# Reshaping a nanobody against a bacterial YgjP-like protein

The starting design is a 119-residue nanobody that sits against a helix of its target and the loop and strand that follow. The target is a bacterial YgjP-like metallopeptidase domain-containing protein, possibly just one domain of it.

Target sequence: MSKWKDKYEFKKEVVKYADKLDVTFKRISVRPMSRKWASCSTDGNLNFNDELIEMDKKLGRYVIVHELLHFHYPNHGKLWKSLMRAYLGDYEKLEKQLKSISCR

Starting nanobody: QVQLVESGGGLVQAGGSLRLSCGASGTTLSGNNVGWYRQASGKQRELVASIAIGDDTYYADSVKGRFTISRDNAKNTVYLQMNSLKPEDTAVYYCKASINRGGRRYTYWGQGTQVTVSS

Predicted structure:
Amino acid sequence: MSKWKDKYEFKKEVVKYADKLDVTFKRISVRPMSRKWASCSTDGNLNFNDELIEMDKKLGRYVIVHELLHFHYPNHGKLWKSLMRAYLGDYEKLEKQLKSISCR
Amino acid sequence: QVQLVESGGGLVQAGGSLRLSCGASGTTLSGNNVGWYRQASGKQRELVASIAIGDDTYYADSVKGRFTISRDNAKNTVYLQMNSLKPEDTAVYYCKASINRGGRRYTYWGQGTQVTVSS
């Protein structure tokens, strides 16, 4: 299991996936957030909950890919699911893990 | 038509410096993410540095601290300042921009400029 070294490493991973997924963004912020793991404004501001930095990298990658795919696929249809599986493997396991953590 | 043109490549000794320029015509770079990529002979093209719309910058580990990406909106140009060059930096360097035109996103690449670092 791997943990993020710092916020900058997390932001570089976001940039890596944004490049692969052809997503343009204005800025990336890793900051305290309530009741959400991530959000994107209409201006292209990407926000990620800073609690993700303390978690296994797989969970952070799930959130990154999930958020970025919504730029192209707003619903969790077949193509969205296919791409999630291609990038993350068994992403449904990761989703369940995150739900068990986000009770606060 | 949108065109990206790289310049500033060349032959330089290890430890030296070069400044690459990516100029755009037919669009503005100020409203778009721009990245520098490189491809060494026999290797895959890799992201070296990027500058986001909000001017935040990101670097590959292999170049962080040595390379600086910057933008001059008045000249519609993005630069890559390369310091402390190593033979491992030898590659063709490409500029890439993702441009939003008419609600659609288009990706443009420049032709590339060769950087050769001799030992």

All structures and binding effects here come from computation, not measurement. Numbering is sequential along each chain rather than by an antibody scheme.

The nanobody's framework meets target Asp19, CDR1 and CDR3 reach the loop around target Thr24, and CDR2 extends across target Val15, Phe25 and Ile28. Each mutant is built from and compared with the parent, the best design so far. Replacements are always in the nanobody.

## 1. What do Tyr59 to Phe and Lys96 to His do?

Tyr59, in CDR2, hydrogen-bonds through its backbone to target Tyr8, while Lys96, in CDR3, forms a salt bridge with target Asp19. Predicted binding is reduced, and no reliable pose emerges. Phe keeps the backbone, so the shorter, mostly neutral His is the likelier cause, though neither is tested alone.

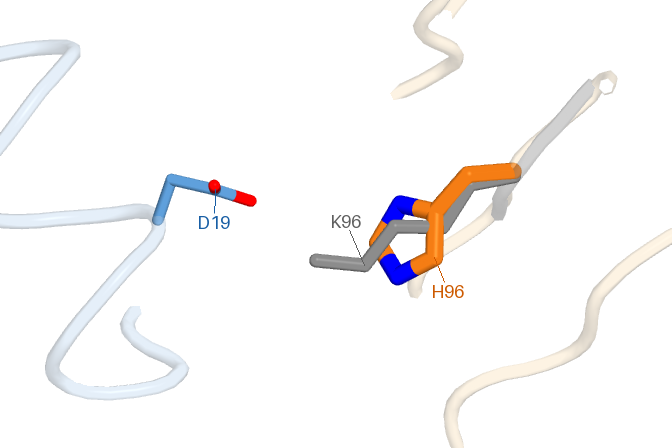
Lys96 to His near target Asp19, with the old side chain gray, the new one orange and target residues blue. The close-ups each come from a single predicted structure, whose polar contacts are dashed; some don't hold up in repeat predictions, and the text doesn't count them.

## 2. How does Tyr58 to Lys fare?

Tyr58, in CDR2, rests against target Lys11, Val15, Phe25 and Ile28. The mutant comes out behind in the prediction, with its placement uncertain. Lys probably suits this patch poorly, trading a ring for a positive charge near target lysines.

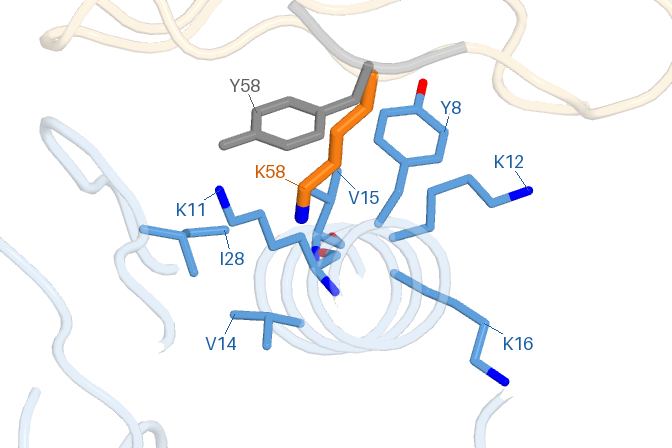
Tyr58 to Lys among target Lys11, Lys12, Val15 and Ile28.

## 3. What follows from Asn33 to Asp and Ser98 to Glu?

Asn33, in CDR1, contacts target Thr24 and hydrogen-bonds to the backbone of target Phe25. Ser98, in CDR3, grazes target Asp22 and Thr24. Predicted affinity is lower, and the complex is poorly defined. Either new negative charge may be repelled by target Asp19 or Asp22.

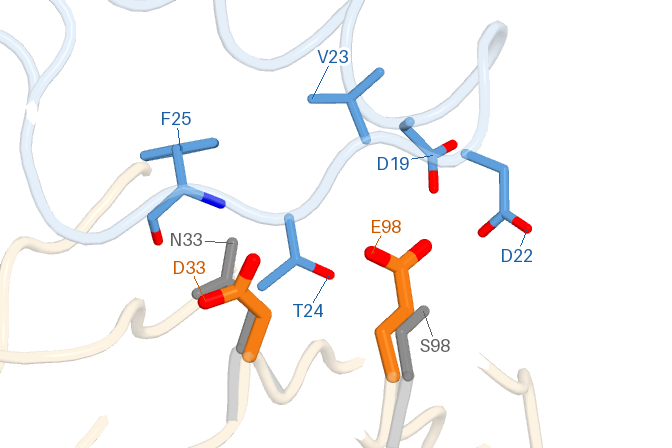
Asn33 to Asp and Ser98 to Glu near target Asp19, Asp22 and Thr24.

## 4. What about Asn33 to Glu with Arg105 to Thr?

Asn33 and CDR3's Arg105 both lie against target Thr24, and Arg105 also hydrogen-bonds to it. Predicted binding is reduced, without a dependable pose. Glu brings acid toward an acidic surface and Thr lacks arginine's reach, so either could be responsible.

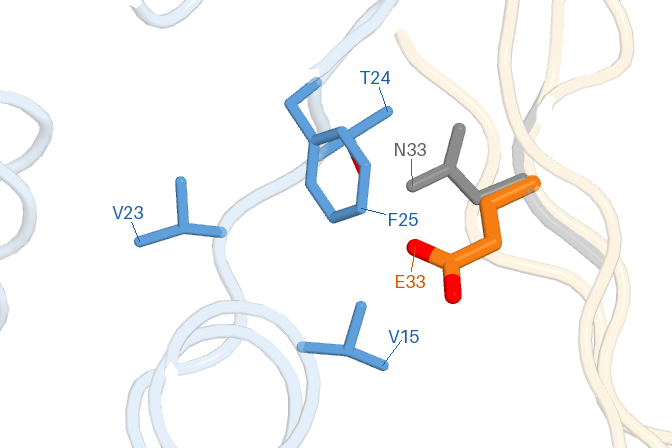
Asn33 to Glu beside target Val23, Thr24 and Phe25.

## 5. How do Asn33 to Trp and Arg105 to Lys compare with the parent?

The same two neighbors of target Thr24 change. This pair falls behind in the prediction and cannot be placed with confidence. Trp may be too bulky, or Lys, although still positive, may miss arginine's hydrogen-bonding geometry.

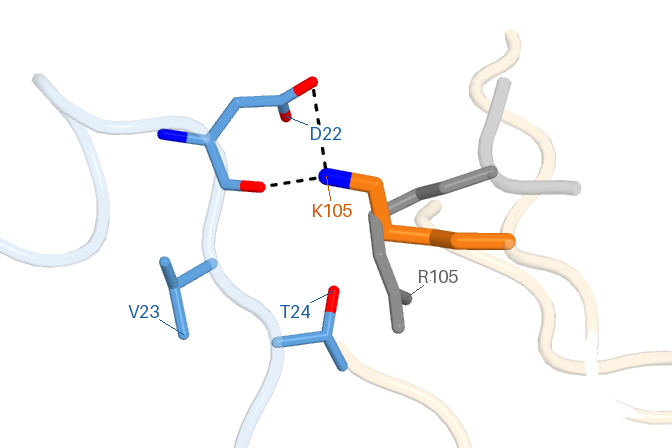
Arg105 to Lys beside target Asp22, Val23 and Thr24.

## 6. What does Asp56 to Glu do?

Asp56, in CDR2, only brushes target Arg27 and Ile28. Predicted binding is essentially unchanged, and the parent stays. The longer Glu leans on Arg27 and hydrogen-bonds to the backbone of Ile28, perhaps gaining only enough to offset its extra flexibility.

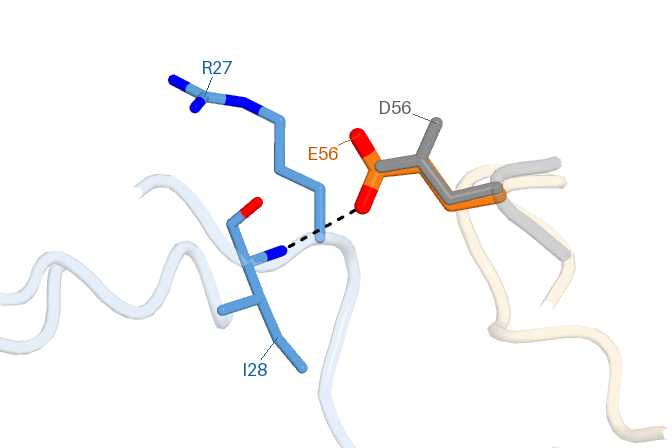
Asp56 to Glu beside target Arg27 and Ile28.

## 7. What happens with Tyr58 to Met?

A flexible, nonpolar chain replaces the ring lying on target Lys11, Val15, Phe25 and Ile28. Predicted affinity is lower, and the binding position is unresolved. Hydrophobic character alone seems insufficient here.

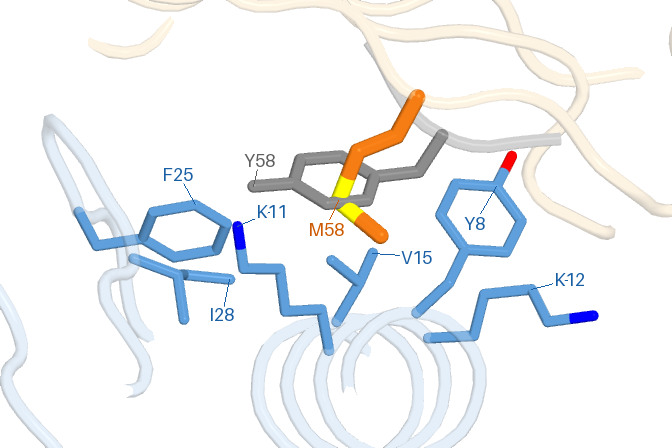
Tyr58 to Met near target Lys11, Val15, Phe25 and Ile28.

## 8. And with Tyr58 to Val?

A small, branched side chain now faces the same target patch. The mutant comes out behind in the prediction, lacking a trustworthy pose. Val is probably too short to cover what Tyr covers.

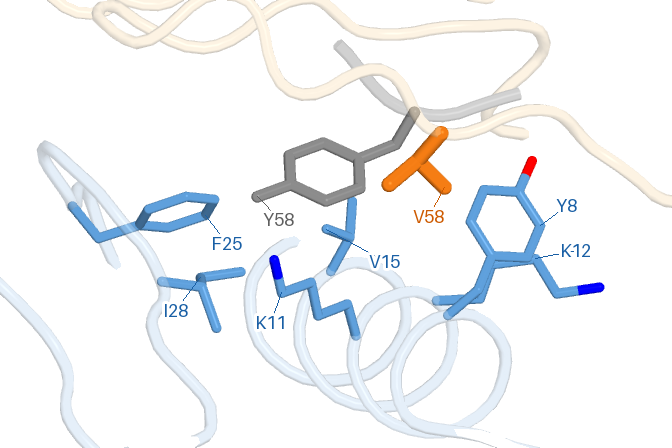
Tyr58 to Val near target Lys11, Val15, Phe25 and Ile28.

## 9. What comes of Tyr58 to Asp and Arg105 to Asn?

These replacements remove the ring over target Val15 and the long side chain bonded to target Thr24. Predicted binding is reduced, and no clear arrangement appears. Asp is a poor chemical match for nonpolar neighbors, but the shorter Asn may also contribute.

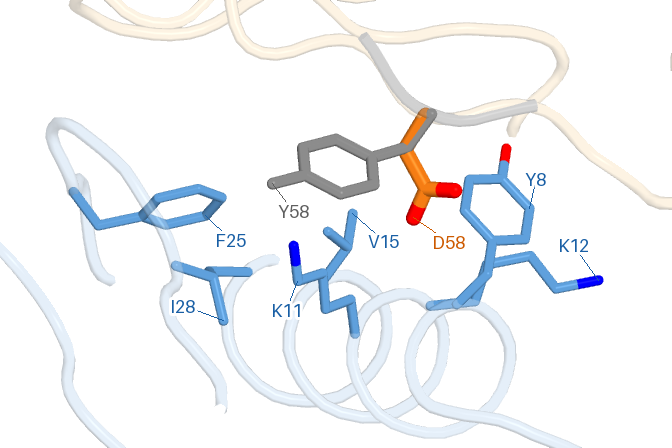
Tyr58 to Asp near target Lys11, Val15, Phe25 and Ile28.

## 10. How does Tyr58 to Trp fare?

The ring against target Val15, Phe25 and Ile28 becomes a larger aromatic. Predicted affinity is lower, with the pose in doubt. The patch appears to select for tyrosine's particular shape, and possibly its hydroxyl.

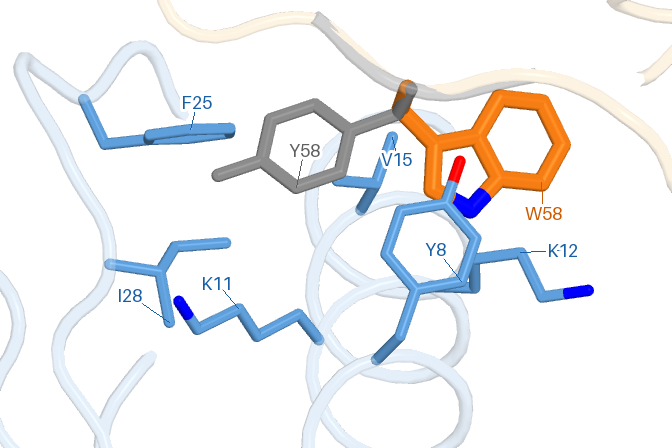
Tyr58 to Trp near target Lys11, Val15, Phe25 and Ile28.

## 11. What does Asn33 to Lys do?

A long, positive side chain replaces the amide that meets target Thr24 and Phe25. Predicted binding is reduced, and the nanobody finds no settled position. Although target Asp19 is nearby, burying a charge beside Phe25 may be costly.

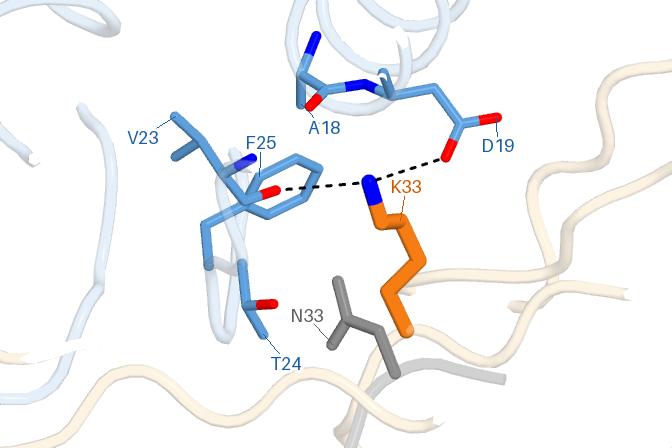
Asn33 to Lys near target Asp19, Thr24 and Phe25.

## 12. What about Asn33 to Val with Ile53 to Val?

Asn33 bonds to the backbone of target Phe25, and Ile53, in CDR2, lies along target Thr24, Phe25 and Lys26. The mutant trails in the prediction, with no convincing pose. Val33 may give up the hydrogen bond without reaching far enough to compensate, though the two effects cannot be separated.

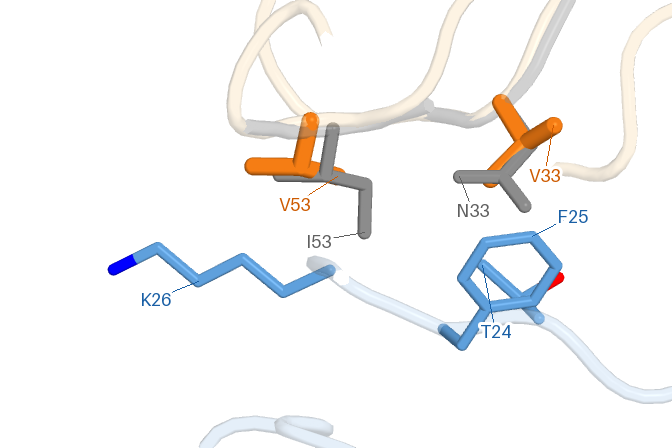
Asn33 to Val and Ile53 to Val beside target Thr24, Phe25 and Lys26.

## 13. What follows from Asn33 to Met and Ser98 to His?

Asn33 contacts target Thr24 and Phe25, while Ser98 skims target Asp22 and Thr24. Predicted binding is improved, and this mutant becomes the parent.

Met33 packs against both Thr24 and Phe25, and His98 against Thr24. Framework Leu47 gains contact with target Asp19, while CDR3's Thr107 loses its hydrogen bond to Asp22. Fuller packing by uncharged side chains plausibly outweighs the lost hydrogen bonds, but neither replacement can be credited alone.

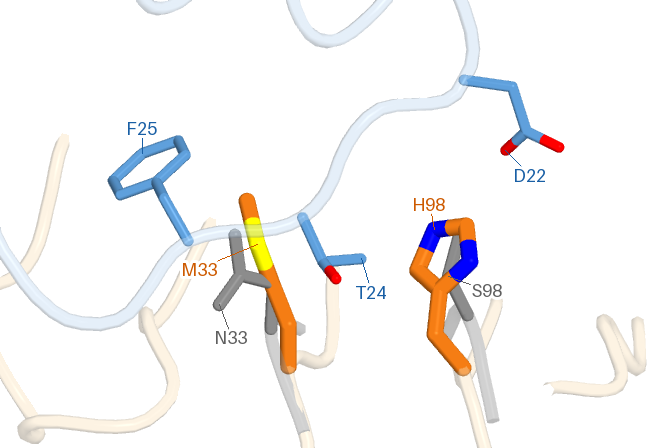
Asn33 to Met and Ser98 to His beside target Asp22, Thr24 and Phe25.

## 14. What does Gly54 to Pro do?

Gly54, in CDR2, makes a backbone-to-backbone hydrogen bond with target Lys26. Predicted affinity is much lower, and no reliable pose remains. Pro has no backbone NH and restricts the loop's shape, either of which could break this pairing.

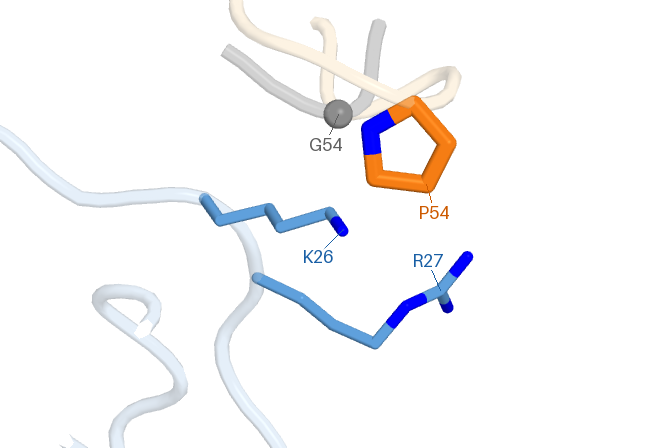
Gly54 to Pro beside target Lys26 and Arg27.

## 15. How does Ser50 to Gly fare?

Ser50, in CDR2, makes only glancing contact with target Val15. The mutant comes out far behind in the prediction, its placement unclear. So light a contact does not explain the drop; Gly may loosen the strand supporting CDR2.

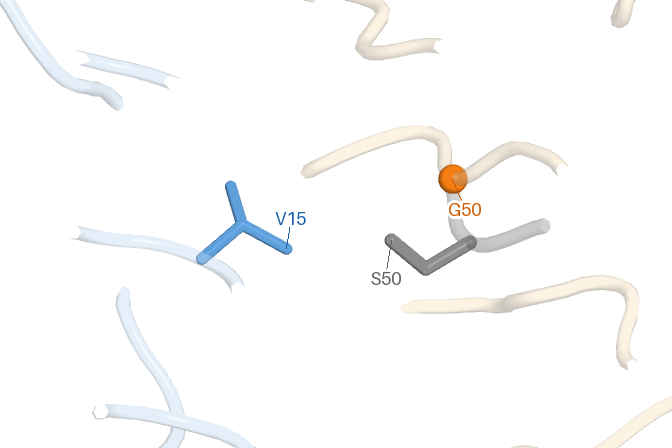
Ser50 to Gly near target Val15.

## 16. What happens with Ile99 to Thr?

Ile99, in CDR3, has no consistent contact with the target. Predicted affinity is higher, so Thr99 is carried forward.

Thr99 itself just grazes target Thr24. However, Lys96 gains a hydrogen bond to the backbone of target Asp19, and His98 now contacts target Asp22 and bonds to the backbone of target Val23. Leu47, Ile53 and Tyr58 lose contact with target Asp19, Lys26 and Phe25, respectively. The benefit is probably indirect, with the smaller, polar residue letting CDR3 settle against the target loop.

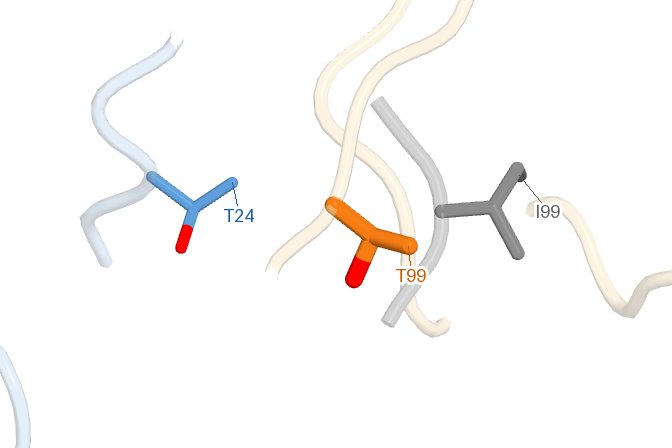
Ile99 to Thr near target Thr24.

## 17. What comes of Ala52 to Met and Tyr58 to Asn?

Ala52, in CDR2, sits against target Phe25, and Tyr58 now rests on target Lys11 and Val15. Predicted binding is greatly reduced, with no dependable arrangement. Met may crowd Phe25 while Asn leaves Val15 uncovered, but their shares are unknown.

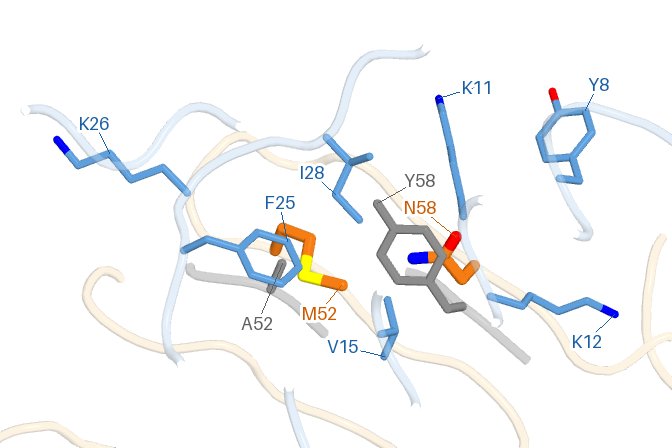
Ala52 to Met and Tyr58 to Asn near target Lys11, Val15 and Phe25.

## 18. What does Ile53 to Val do on its own?

In this parent, Ile53 lies against target Phe25, and their backbones share a hydrogen bond. The mutant comes out ahead in the prediction and becomes the parent.

Val53 makes only light contact with target Thr24 and Phe25. Met33 leaves Thr24 for target Val15, Ala18 and Asp19, while Asp56 loses a salt bridge with target Arg27 and Tyr58 leaves target Lys11. Trimming one carbon seems to let the nanobody shift, seating Met33 on the helix. Mutant 12 also carries Val53, but beside Val33 and with the original CDR3, so context probably matters.

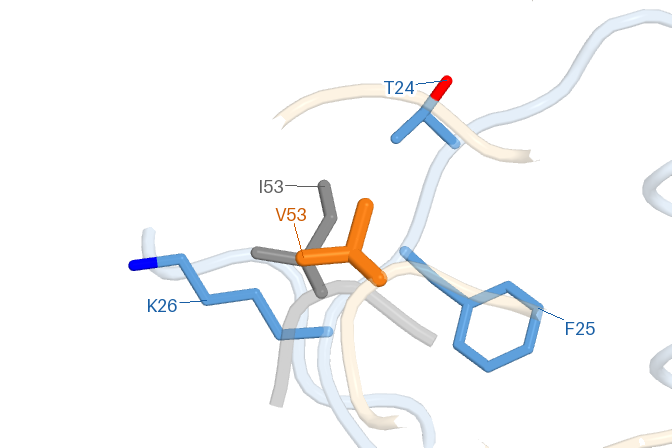
Ile53 to Val beside target Thr24, Phe25 and Lys26.

## 19. What about Asp56 to Glu with Tyr58 to Phe?

Asp56 now contacts target Ile28, and Tyr58 lies along target Lys12, Val15 and Lys16. Predicted affinity is lower, so the parent stays.

Glu56 forms a salt bridge with target Lys11 and bonds to the backbone of Ile28. Phe58 covers target Lys11, Val15, Phe25 and Ile28, and Val53 pairs with Phe25. Meanwhile, Met33 leaves the helix for target Thr24. This return toward the earlier seating may cost more than the new contacts give. Glu56 alone is neutral in an earlier parent, which tentatively points to the missing tyrosine hydroxyl.

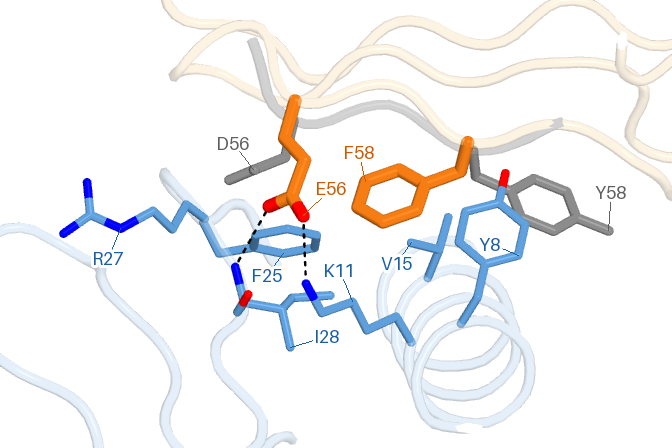
Asp56 to Glu and Tyr58 to Phe near target Lys11, Val15, Phe25 and Ile28.

## The resulting design

Mutant 18 is the overall best, carrying Asn33 to Met, Ile53 to Val, Ser98 to His and Ile99 to Thr. Its predicted binding is far better than the start's, and its interface is modelled with confidence.

Final nanobody: QVQLVESGGGLVQAGGSLRLSCGASGTTLSGNMVGWYRQASGKQRELVASIAVGDDTYYADSVKGRFTISRDNAKNTVYLQMNSLKPEDTAVYYCKAHTNRGGRRYTYWGQGTQVTVSS

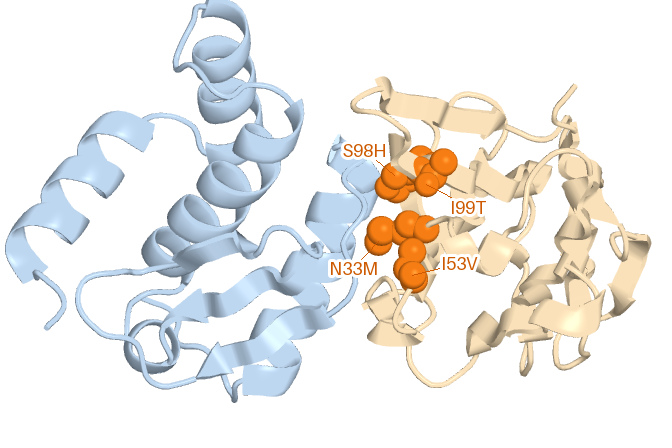
The final complex, with the target pale blue, the nanobody pale orange and side chains that differ from the start as orange spheres.

## What this target wants from a binder

The predictions favor polar and positive partners for the target's acidic patch. Lys96 bridges target Asp19 and Asp22, Tyr37 and Ser50 hydrogen-bond to Asp19, and Thr107 bonds to Asp22. His98 lies along the adjoining target loop, with small, polar Thr99 beside it, and Arg105 reaches target His72 and Tyr73.

Around target Val15 and Phe25, they favor closely fitted packing: flexible, nonpolar Met33, tyrosine specifically at 58, and small Ala52 and Val53. Leu47 adds contact along the helix, and Gly54 pairs with the backbone of target Lys26.

They disfavor Pro54, Gly50, charge at 33 and every replacement tried at 58. Changes at 96 and 105, and bulk at 52, also look risky, though they are tested only in pairs. Added contacts need not raise predicted affinity, so judge each replacement by how the whole interface settles.